# Tuning a helical minibinder against a RidA protein

The target is a RidA family protein from Chloroflexota, or possibly one domain of it. The binding site spans neighboring helices and their adjoining loops, and the binder is an 88-residue miniprotein that meets it with two helices.

Target sequence: MFEQTRIPVRSALAETFPYSRAVRIGSIITVSGTGAYSPDGQIVGPHDPYQQAVRIYQIIDDALRHFGVTRDDVAHVGIHLTHIAHWEAVGRAHKEYFFSEPPSVTLTQVSGLLYPEMLVLIDAMAVIA

Starting binder: DDDDEDLSDDEKEEKKKKRNKMAETIISALQDMQPYLREQLDALKEALEDAGDDDEEEKERLEGLIEDIKSTASMILDYMWEAFDLMD

Predicted complex (target, then binder):
């Protein structure tokens, strides 16, 4: 029987579209698609994809820490951009965060994200070895 | 200066610009350190792969140095994140 734990989300969005910040089932941890939210719910760096990616990885890192794992345990990230040209700036933040053990990556352009200021959305999956 | 409440709007904006410039300088310096640490990490990983199966003392020493480099890189990232937070 696999252990299951969740980091909850309580927001108006979660009332309409229920989801968790992150979920652990056994050895697998998934982190929901994450935007560059400040503590008060605004988008950090509304014209700066690098700054958004930095903030996103701060949030993802906090979620991983709740489960006692680190960036080195991340197996995969999905990176979703509103403009593909932002790949280099997001790549800089990604390289800074995944210093020693890079994950597998899917990087795509999407037609839109939840807010016009949201340039970047990143999801992650970690595995406890 | 600890008393921002006495400053004019122009003085507040200039102090913010100076703080942001200092934070940007710190961030850039920390970013420049990362390639050197990566070079060291890569060299240590290669040495670990090259170590003989029966040289357990050398393997333990190399693993310790690898962990030291990773810990240093993590500390550098923490300082970069603190500097980013100063700009908010």
């Amino acid at each position: 029987m696999f252990e299951q734990t969740r980091i909850p989300v309580r927001s108006a969005l979660a009332e309409t579209f229920p989801y968790s910040r992150a979920v652990r089932i056994g050895s697998i941890i998934t982190v929901s698609g994450t935007g560059a939210y400040s503590p008060d719910g605004q988008i950090v760096g509304p014209h700066d994809p690098y700054q958004q990616a930095v903030r996103i990885y701060q949030i993802i890192d906090d979620a991983l820490r709740h489960f006692g794992v680190t960036r080195d345990d991340v197996a995969h990230v999905g990176i979703h951009l509103t403009h593909i040209a932002h790949w280099e700036a997001v790549g800089r933040a990604h390289k800074e965060y995944f210093f020693s053990e890079p994950p597998s990556v899917t990087l795509t352009q999407v037609s839109g994200l939840l807010y016009p200021e949201m340039l970047v959305l990143i999801d992650a999956m970690a595995v406890i070895a | 200066d600890d008393d921002d409440e006495d400053l004019s709007d122009d003085e507040k904006e200039e102090k913010k610009k100076k703080r942001n410039k200092m934070a940007e300088t710190i961030i850039s310096a920390l970013q420049d350190m990362q390639p050197y640490l990566r070079e060291q990490l890569d060299a240590l990983k290669e040495a670990l792969e090259d170590a003989g199966d029966d040289d357990e003392e050398e393997k333990e020493r190399l693993e310790g140095l690898i962990e030291d480099i990773k810990s240093t890189a993590s500390m550098i990232l923490d300082y970069m994140w603190e500097a980013f937070d100063l700009m908010d």

Every structure and binding effect described here is a prediction, not a measurement. Each round mutates the running best and is compared with it. Mutations always refer to the binder.

## Round 1

Lys45Tyr + Lys70Asn + Phe84Glu replaces two lysines, one on each helix, that pair with target Glu101, plus a ring resting on target Tyr50 and Val54. The set is predicted to be strongly deleterious. No reliable binding geometry emerges, plausibly because the salt bridges vanish while a charge lands on a nonpolar patch.

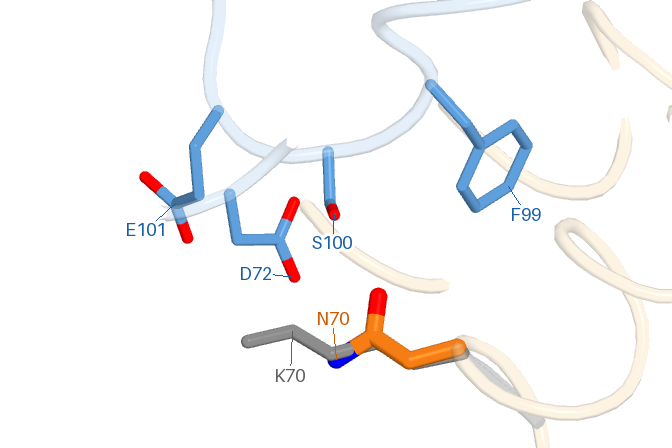
Lys70Asn, overlaid on the earlier pose near target Ser100 and Glu101, with the old side chain gray, the new orange and target residues blue. Dashes in these pictures mark polar contacts in a single prediction; the text follows the consensus of the predictions, so the two can differ.

## Round 2

In Lys45Asn + Ala73Trp + Leu77Asn, the original residues touch target Ser100 and Glu101, Phe99, and Glu96 and Tyr97, respectively. By the model, this variant is far less likely to bind. Its placement is uncertain; tryptophan may crowd Phe99, while the asparagines give up charge and nonpolar surface.

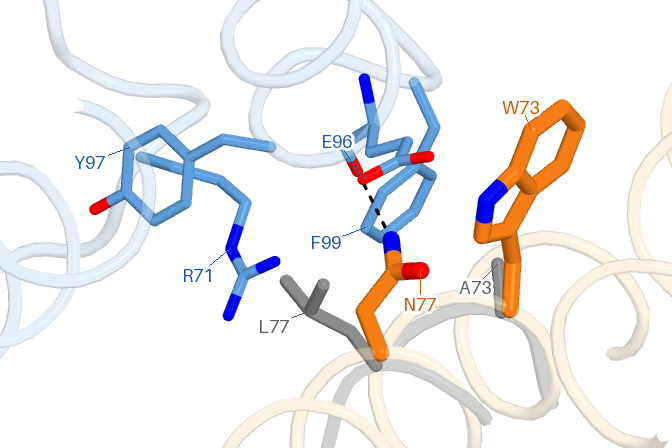
Leu77Asn and Ala73Trp with target Glu96, Tyr97 and Phe99.

## Round 3

Leu41Ile + Leu77Asn + Phe84Leu alters a first-helix leucine against target Phe99 and Ser100, and second-helix contacts with target Tyr97 and Val54. It is far inferior by the score, with no dependable pose. Asn77 recurs, making polarity there a suspect, though an unisolated one.

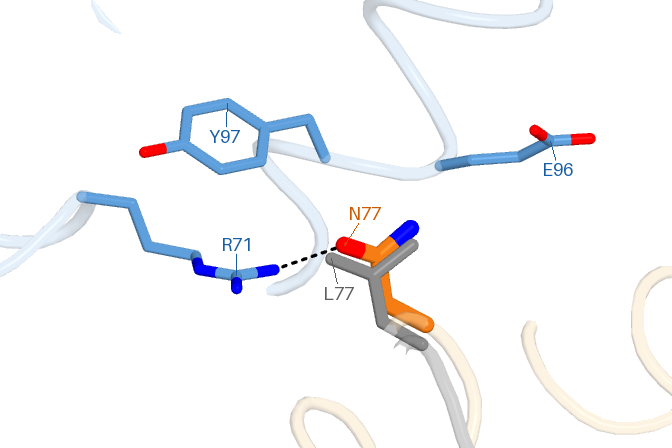
Leu77Asn beside target Arg71, Glu96 and Tyr97.

## Round 4

Next comes Gln31Trp + Leu37Tyr + Trp81Leu. Gln31 hydrogen-bonds to target Tyr50 and Glu96, Leu37 touches target Phe99, and Trp81 lies across target Tyr57, Gln58, Asp61 and Tyr97. The change is predicted to be severely damaging. The model cannot settle on a complex, perhaps because leucine covers too little of that surface or the added rings fit poorly.

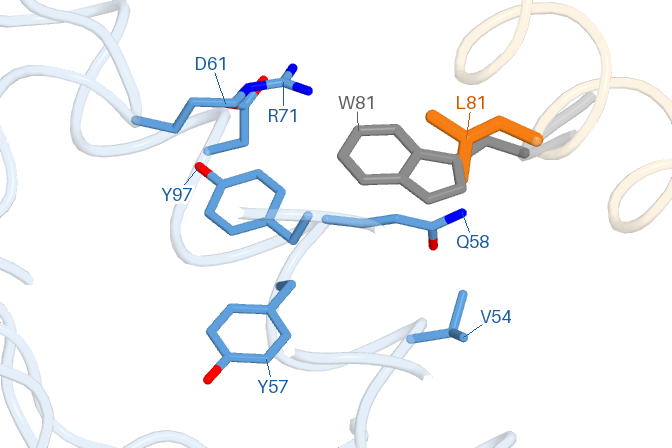
Trp81Leu, overlaid on the earlier pose near target Tyr57, Gln58 and Tyr97.

## Round 5

Arg38Lys + Ser74Asp + Asp88Glu changes an arginine that lies against target Phe99 and bonds to the backbone of target Lys95, close to its like charge. Ser74 grazes target Arg71, and Asp88 has no stable partner. The result is predicted to be neutral. Lys38 keeps only the Phe99 contact, Asp74 pairs with Arg71, and Glu88 stays free, so gains and losses may cancel.

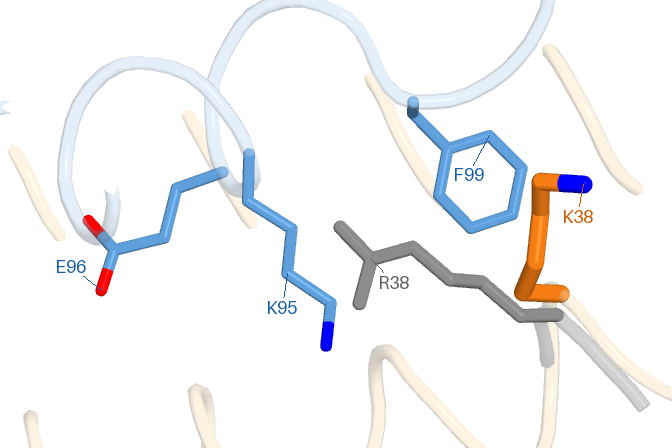
Arg38Lys with target Lys95, Glu96 and Phe99.

## Round 6

Gln31Arg + Lys70Ala + Phe84Trp involves the binder's links to target Tyr50 and Glu96, Glu101, and Tyr50 and Val54, respectively. The variant is much inferior by the score and lacks a trustworthy pose. Alanine cannot make a salt bridge, and two enlarged residues may compete for room around Tyr50.

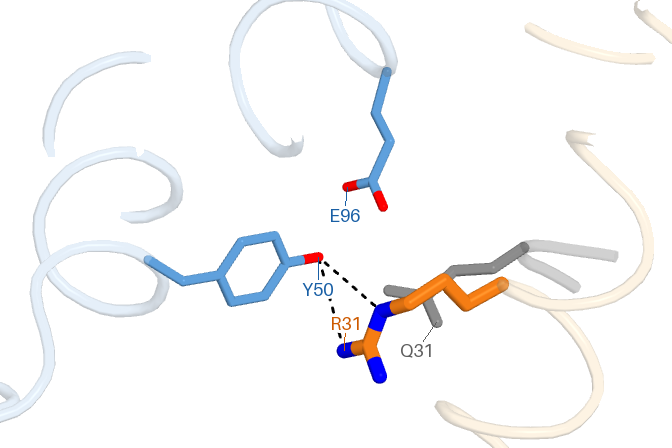
Gln31Arg next to target Tyr50 and Glu96.

## Round 7

Gln31Asn + Ile69Tyr + Trp81Met revisits the glutamine bonded to target Tyr50 and Glu96 and the ring on target Tyr97, adding an isoleucine that touches target Phe99. Binding becomes far less likely, by the model. With the geometry unresolved, one guess is that asparagine falls short and methionine poorly imitates a flat ring.

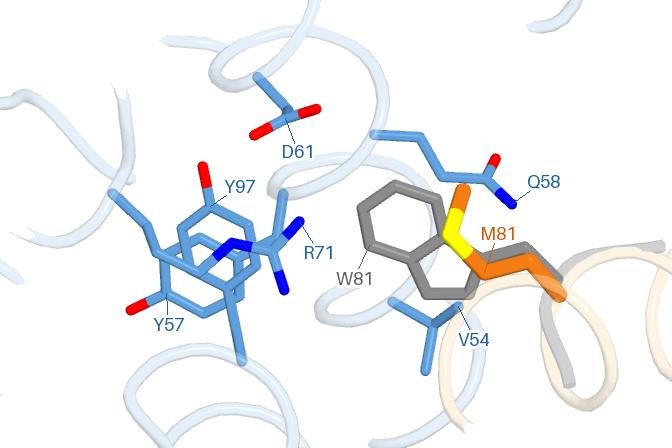
Trp81Met, overlaid on the earlier pose near target Tyr57, Gln58 and Tyr97.

## Round 8

Lys45Thr + Phe84Met + Asp85Gln swaps a partner of target Glu101, the ring on target Tyr50 and Val54, and an aspartate that brushes target Gln58. It is predicted to be deleterious. No convincing pose appears, and the lost charge at 45 is again a possible cause.

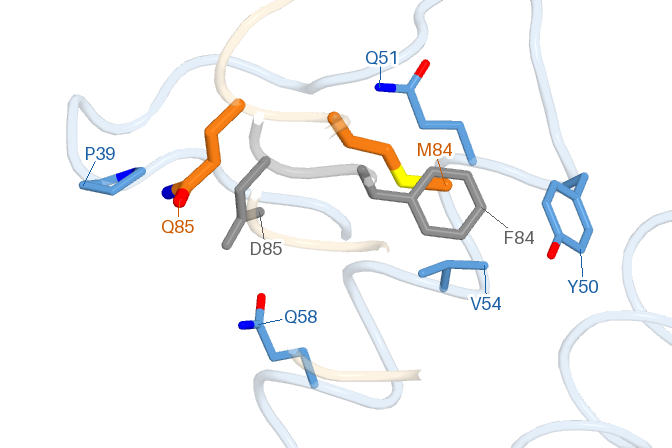
Phe84Met and Asp85Gln with target Tyr50, Val54 and Gln58.

## Round 9

Ala73Arg + Met80Leu + Phe84Tyr changes second-helix residues facing target Phe99, Glu96, and Tyr50 and Val54, respectively. The prediction is heavily damaging, with no well-defined complex. Like tryptophan earlier, arginine may be too large for position 73.

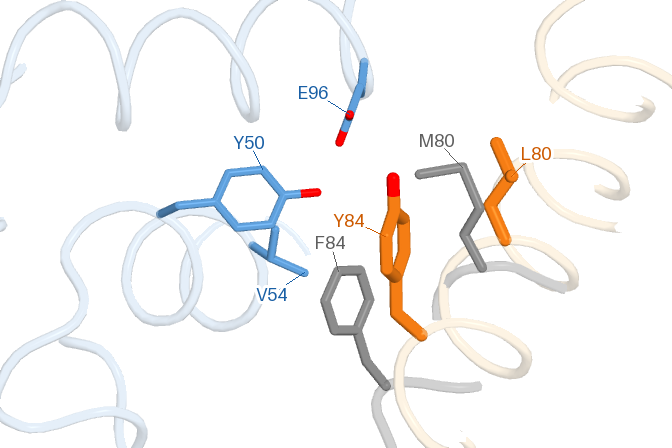
Phe84Tyr and Met80Leu with target Tyr50, Val54 and Glu96.

## Round 10

Thr72Lys + Trp81Phe + Asp85Asn covers a residue with no lasting contact, the ring spanning target Tyr57 to Tyr97, and the aspartate skimming target Gln58. The set is predicted to be tolerated, scoring about the same, so the starting design remains the running best.

Phe81 contacts target Val54, Gln58, Asp61 and Tyr97, Asn85 hydrogen-bonds to Gln58, and Lys72 stays free. Some contacts with target Glu96 and Tyr50 fade. A smaller aromatic ring apparently suffices at 81.

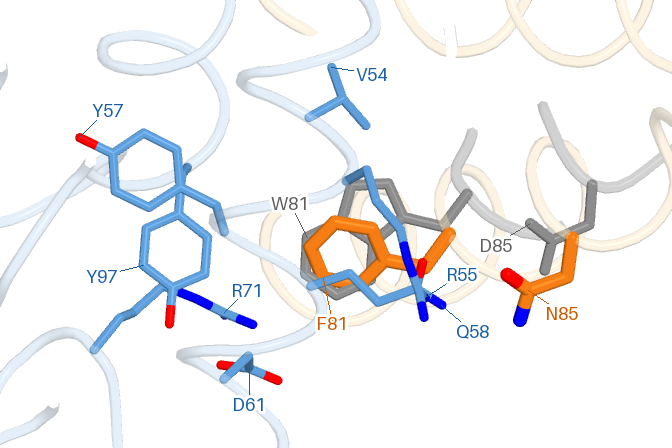
Trp81Phe and Asp85Asn with target Val54, Gln58, Asp61 and Tyr97.

## Round 11

In Lys45Arg + Ser71Ala + Asp88Phe, Lys45 bonds to the target's Ser100 backbone and Glu101, while the other two have no persistent contacts. This combination is predicted to be beneficial and becomes the running best.

Arg45 preserves both interactions and Ala71 stays clear. Phe88, at the binder's tip, reaches target Val44, Gln51, Val54 and Arg55, and binder Asp85 gains a hydrogen bond to target Gln58. The newly covered surface is a likely contributor, though no mutation is tested alone.

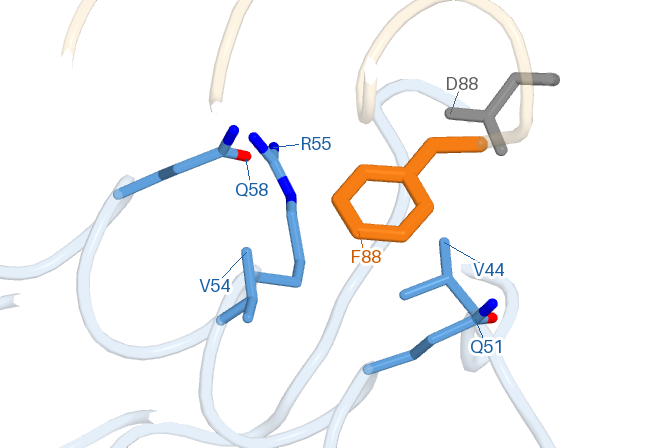
Asp88Phe among target Val44, Gln51, Val54 and Arg55.

## Round 12

Arg38Trp + Trp81Ser + Phe88Ala replaces the arginine at target Lys95 and Phe99 and the rings on target Tyr97 and Val44. It is far inferior by the score. No credible pose remains, probably because serine and alanine leave much of the target's helical surface bare.

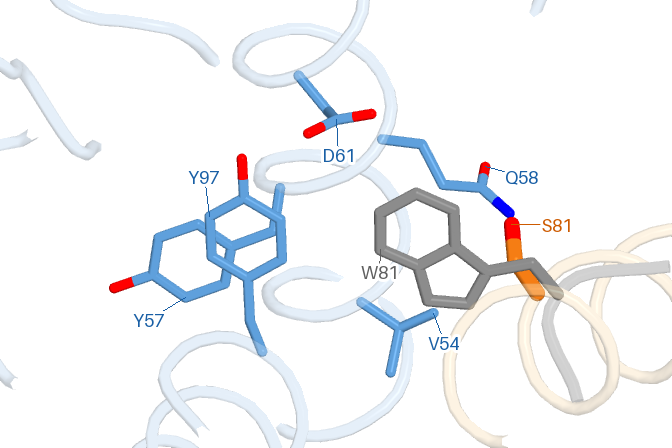
Trp81Ser, overlaid on the earlier pose near target Tyr57, Gln58 and Tyr97.

## Round 13

Leu77Ile + Trp81Phe + Phe84His changes successive helical turns that touch target Glu96 and Tyr97, Tyr57 through Asp61, and Tyr50 and Val54. By the model, the variant is more likely to bind, and it takes over as running best.

Ile77 meets target Arg71 and Tyr97, Phe81 adds target Val54 to the tryptophan's contacts, and His84 keeps Val54 while hydrogen-bonding to target Gln51. Binder Phe88 loses Gln51 and Val54. Histidine may suit this partly polar spot by combining a compact ring with hydrogen bonding, but the credit is shared.

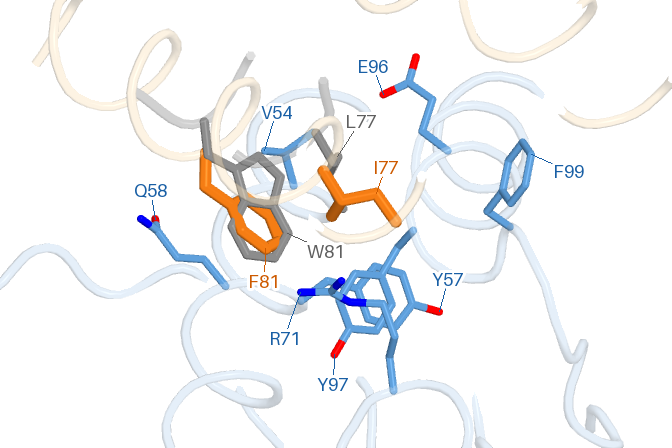
Trp81Phe and Leu77Ile with target Val54, Tyr57, Arg71 and Tyr97.

## Round 14

Lys70Tyr + Asp85Thr + Met87His alters a salt bridge to target Glu101, a hydrogen bond to target Gln58 and a glancing contact with target Gln51. It is predicted to be sharply deleterious, leaving the placement uncertain. As in rounds 1 and 6, removing the charge at 70 may matter.

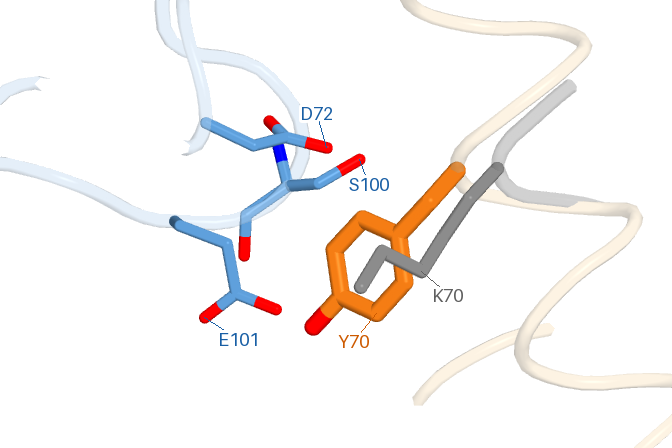
Lys70Tyr, overlaid on the earlier pose near target Asp72, Ser100 and Glu101.

## Round 15

Asp85Lys + Phe88Tyr changes the aspartate bonded to target Gln58 and the terminal ring on target Val44. The pair is predicted to be advantageous and is carried forward.

Lys85 lies along Gln58, while Tyr88 touches Val44 and target Arg55 and hydrogen-bonds to Gln58. The backbone of binder Phe81 also bonds to Gln58. A ring with a polar hydroxyl plausibly matches this mixed surface.

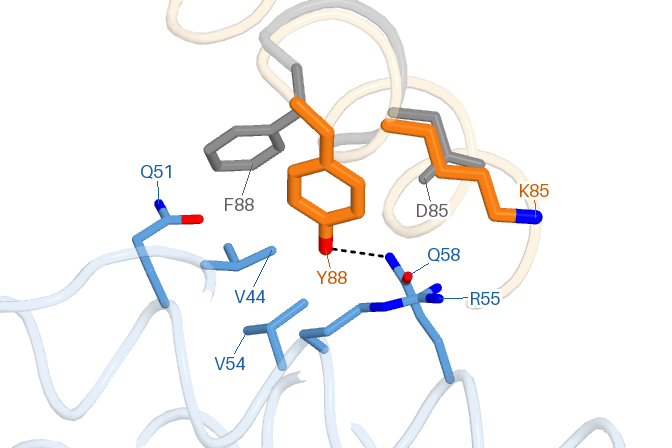
Phe88Tyr and Asp85Lys with target Val44, Arg55 and Gln58.

## Round 16

Asp2Glu + Glu46Ala + Lys59Arg changes residues with no regular target contact. The effect is predicted to be neutral, and the running best stands. The replacements also stay off the target, which probably explains the indifference.

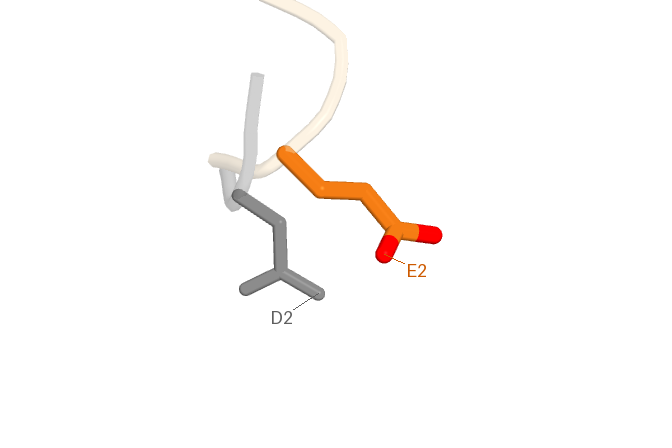
Asp2Glu, with no target residue close enough to draw.

## Round 17

Arg38His + Lys85Asn replaces the arginine bonded to the backbone of target Lys95 and Phe99, and the lysine along target Gln58. The variant is far inferior by the score.

His38 touches Phe99 but makes neither backbone bond. Asn85 hydrogen-bonds to Gln58, while binder Phe81 and His84 lose their bonds to Gln58 and target Gln51. Histidine's short reach is a suspect, but Lys38 also lacked backbone bonds in a neutral set, so the contacts do not fully explain the drop.

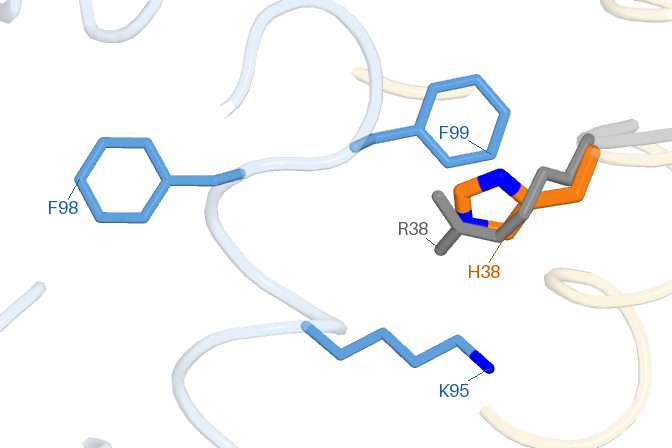
Arg38His beside target Lys95, Phe98 and Phe99.

## The resulting design

The round 15 design is the overall best, far superior to the start by the score and with a confidently predicted interface. It carries Lys45Arg + Ser71Ala + Leu77Ile + Trp81Phe + Phe84His + Asp85Lys + Asp88Tyr.

Final binder: DDDDEDLSDDEKEEKKKKRNKMAETIISALQDMQPYLREQLDALREALEDAGDDDEEEKERLEGLIEDIKATASMIIDYMFEAHKLMY

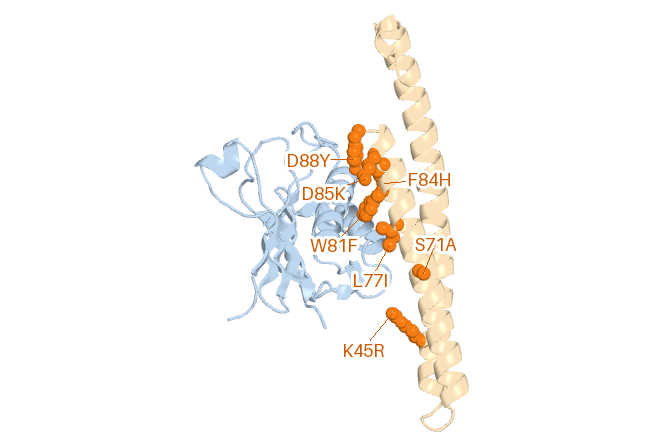
The final complex, with the target pale blue, the binder pale orange and changed side chains as orange spheres.

## What this target wants

Because mutations come in groups, these preferences are inferences. Around target Phe99, the predictions favor keeping binder Leu37, Leu41 and a small Ala73, with a long, basic side chain at 38. Target Glu101 calls for positive charges at binder 45 and 70, and binder Gln31 and Gln34 supply hydrogen bonds around target Glu96.

Along the target's helices, the predictions favor an aliphatic residue at binder 77, an aromatic ring at 81, histidine at 84, and Lys85 together with Tyr88. These cover target Tyr97, Val54 and Val44 while hydrogen-bonding to target Gln51 and Gln58.

The changes to avoid are those seen only in lower-scoring variants: uncharged residues at binder 45 or 70, bulk at 73, asparagine at 77, replacement of Gln31, and loss of the ring at 81.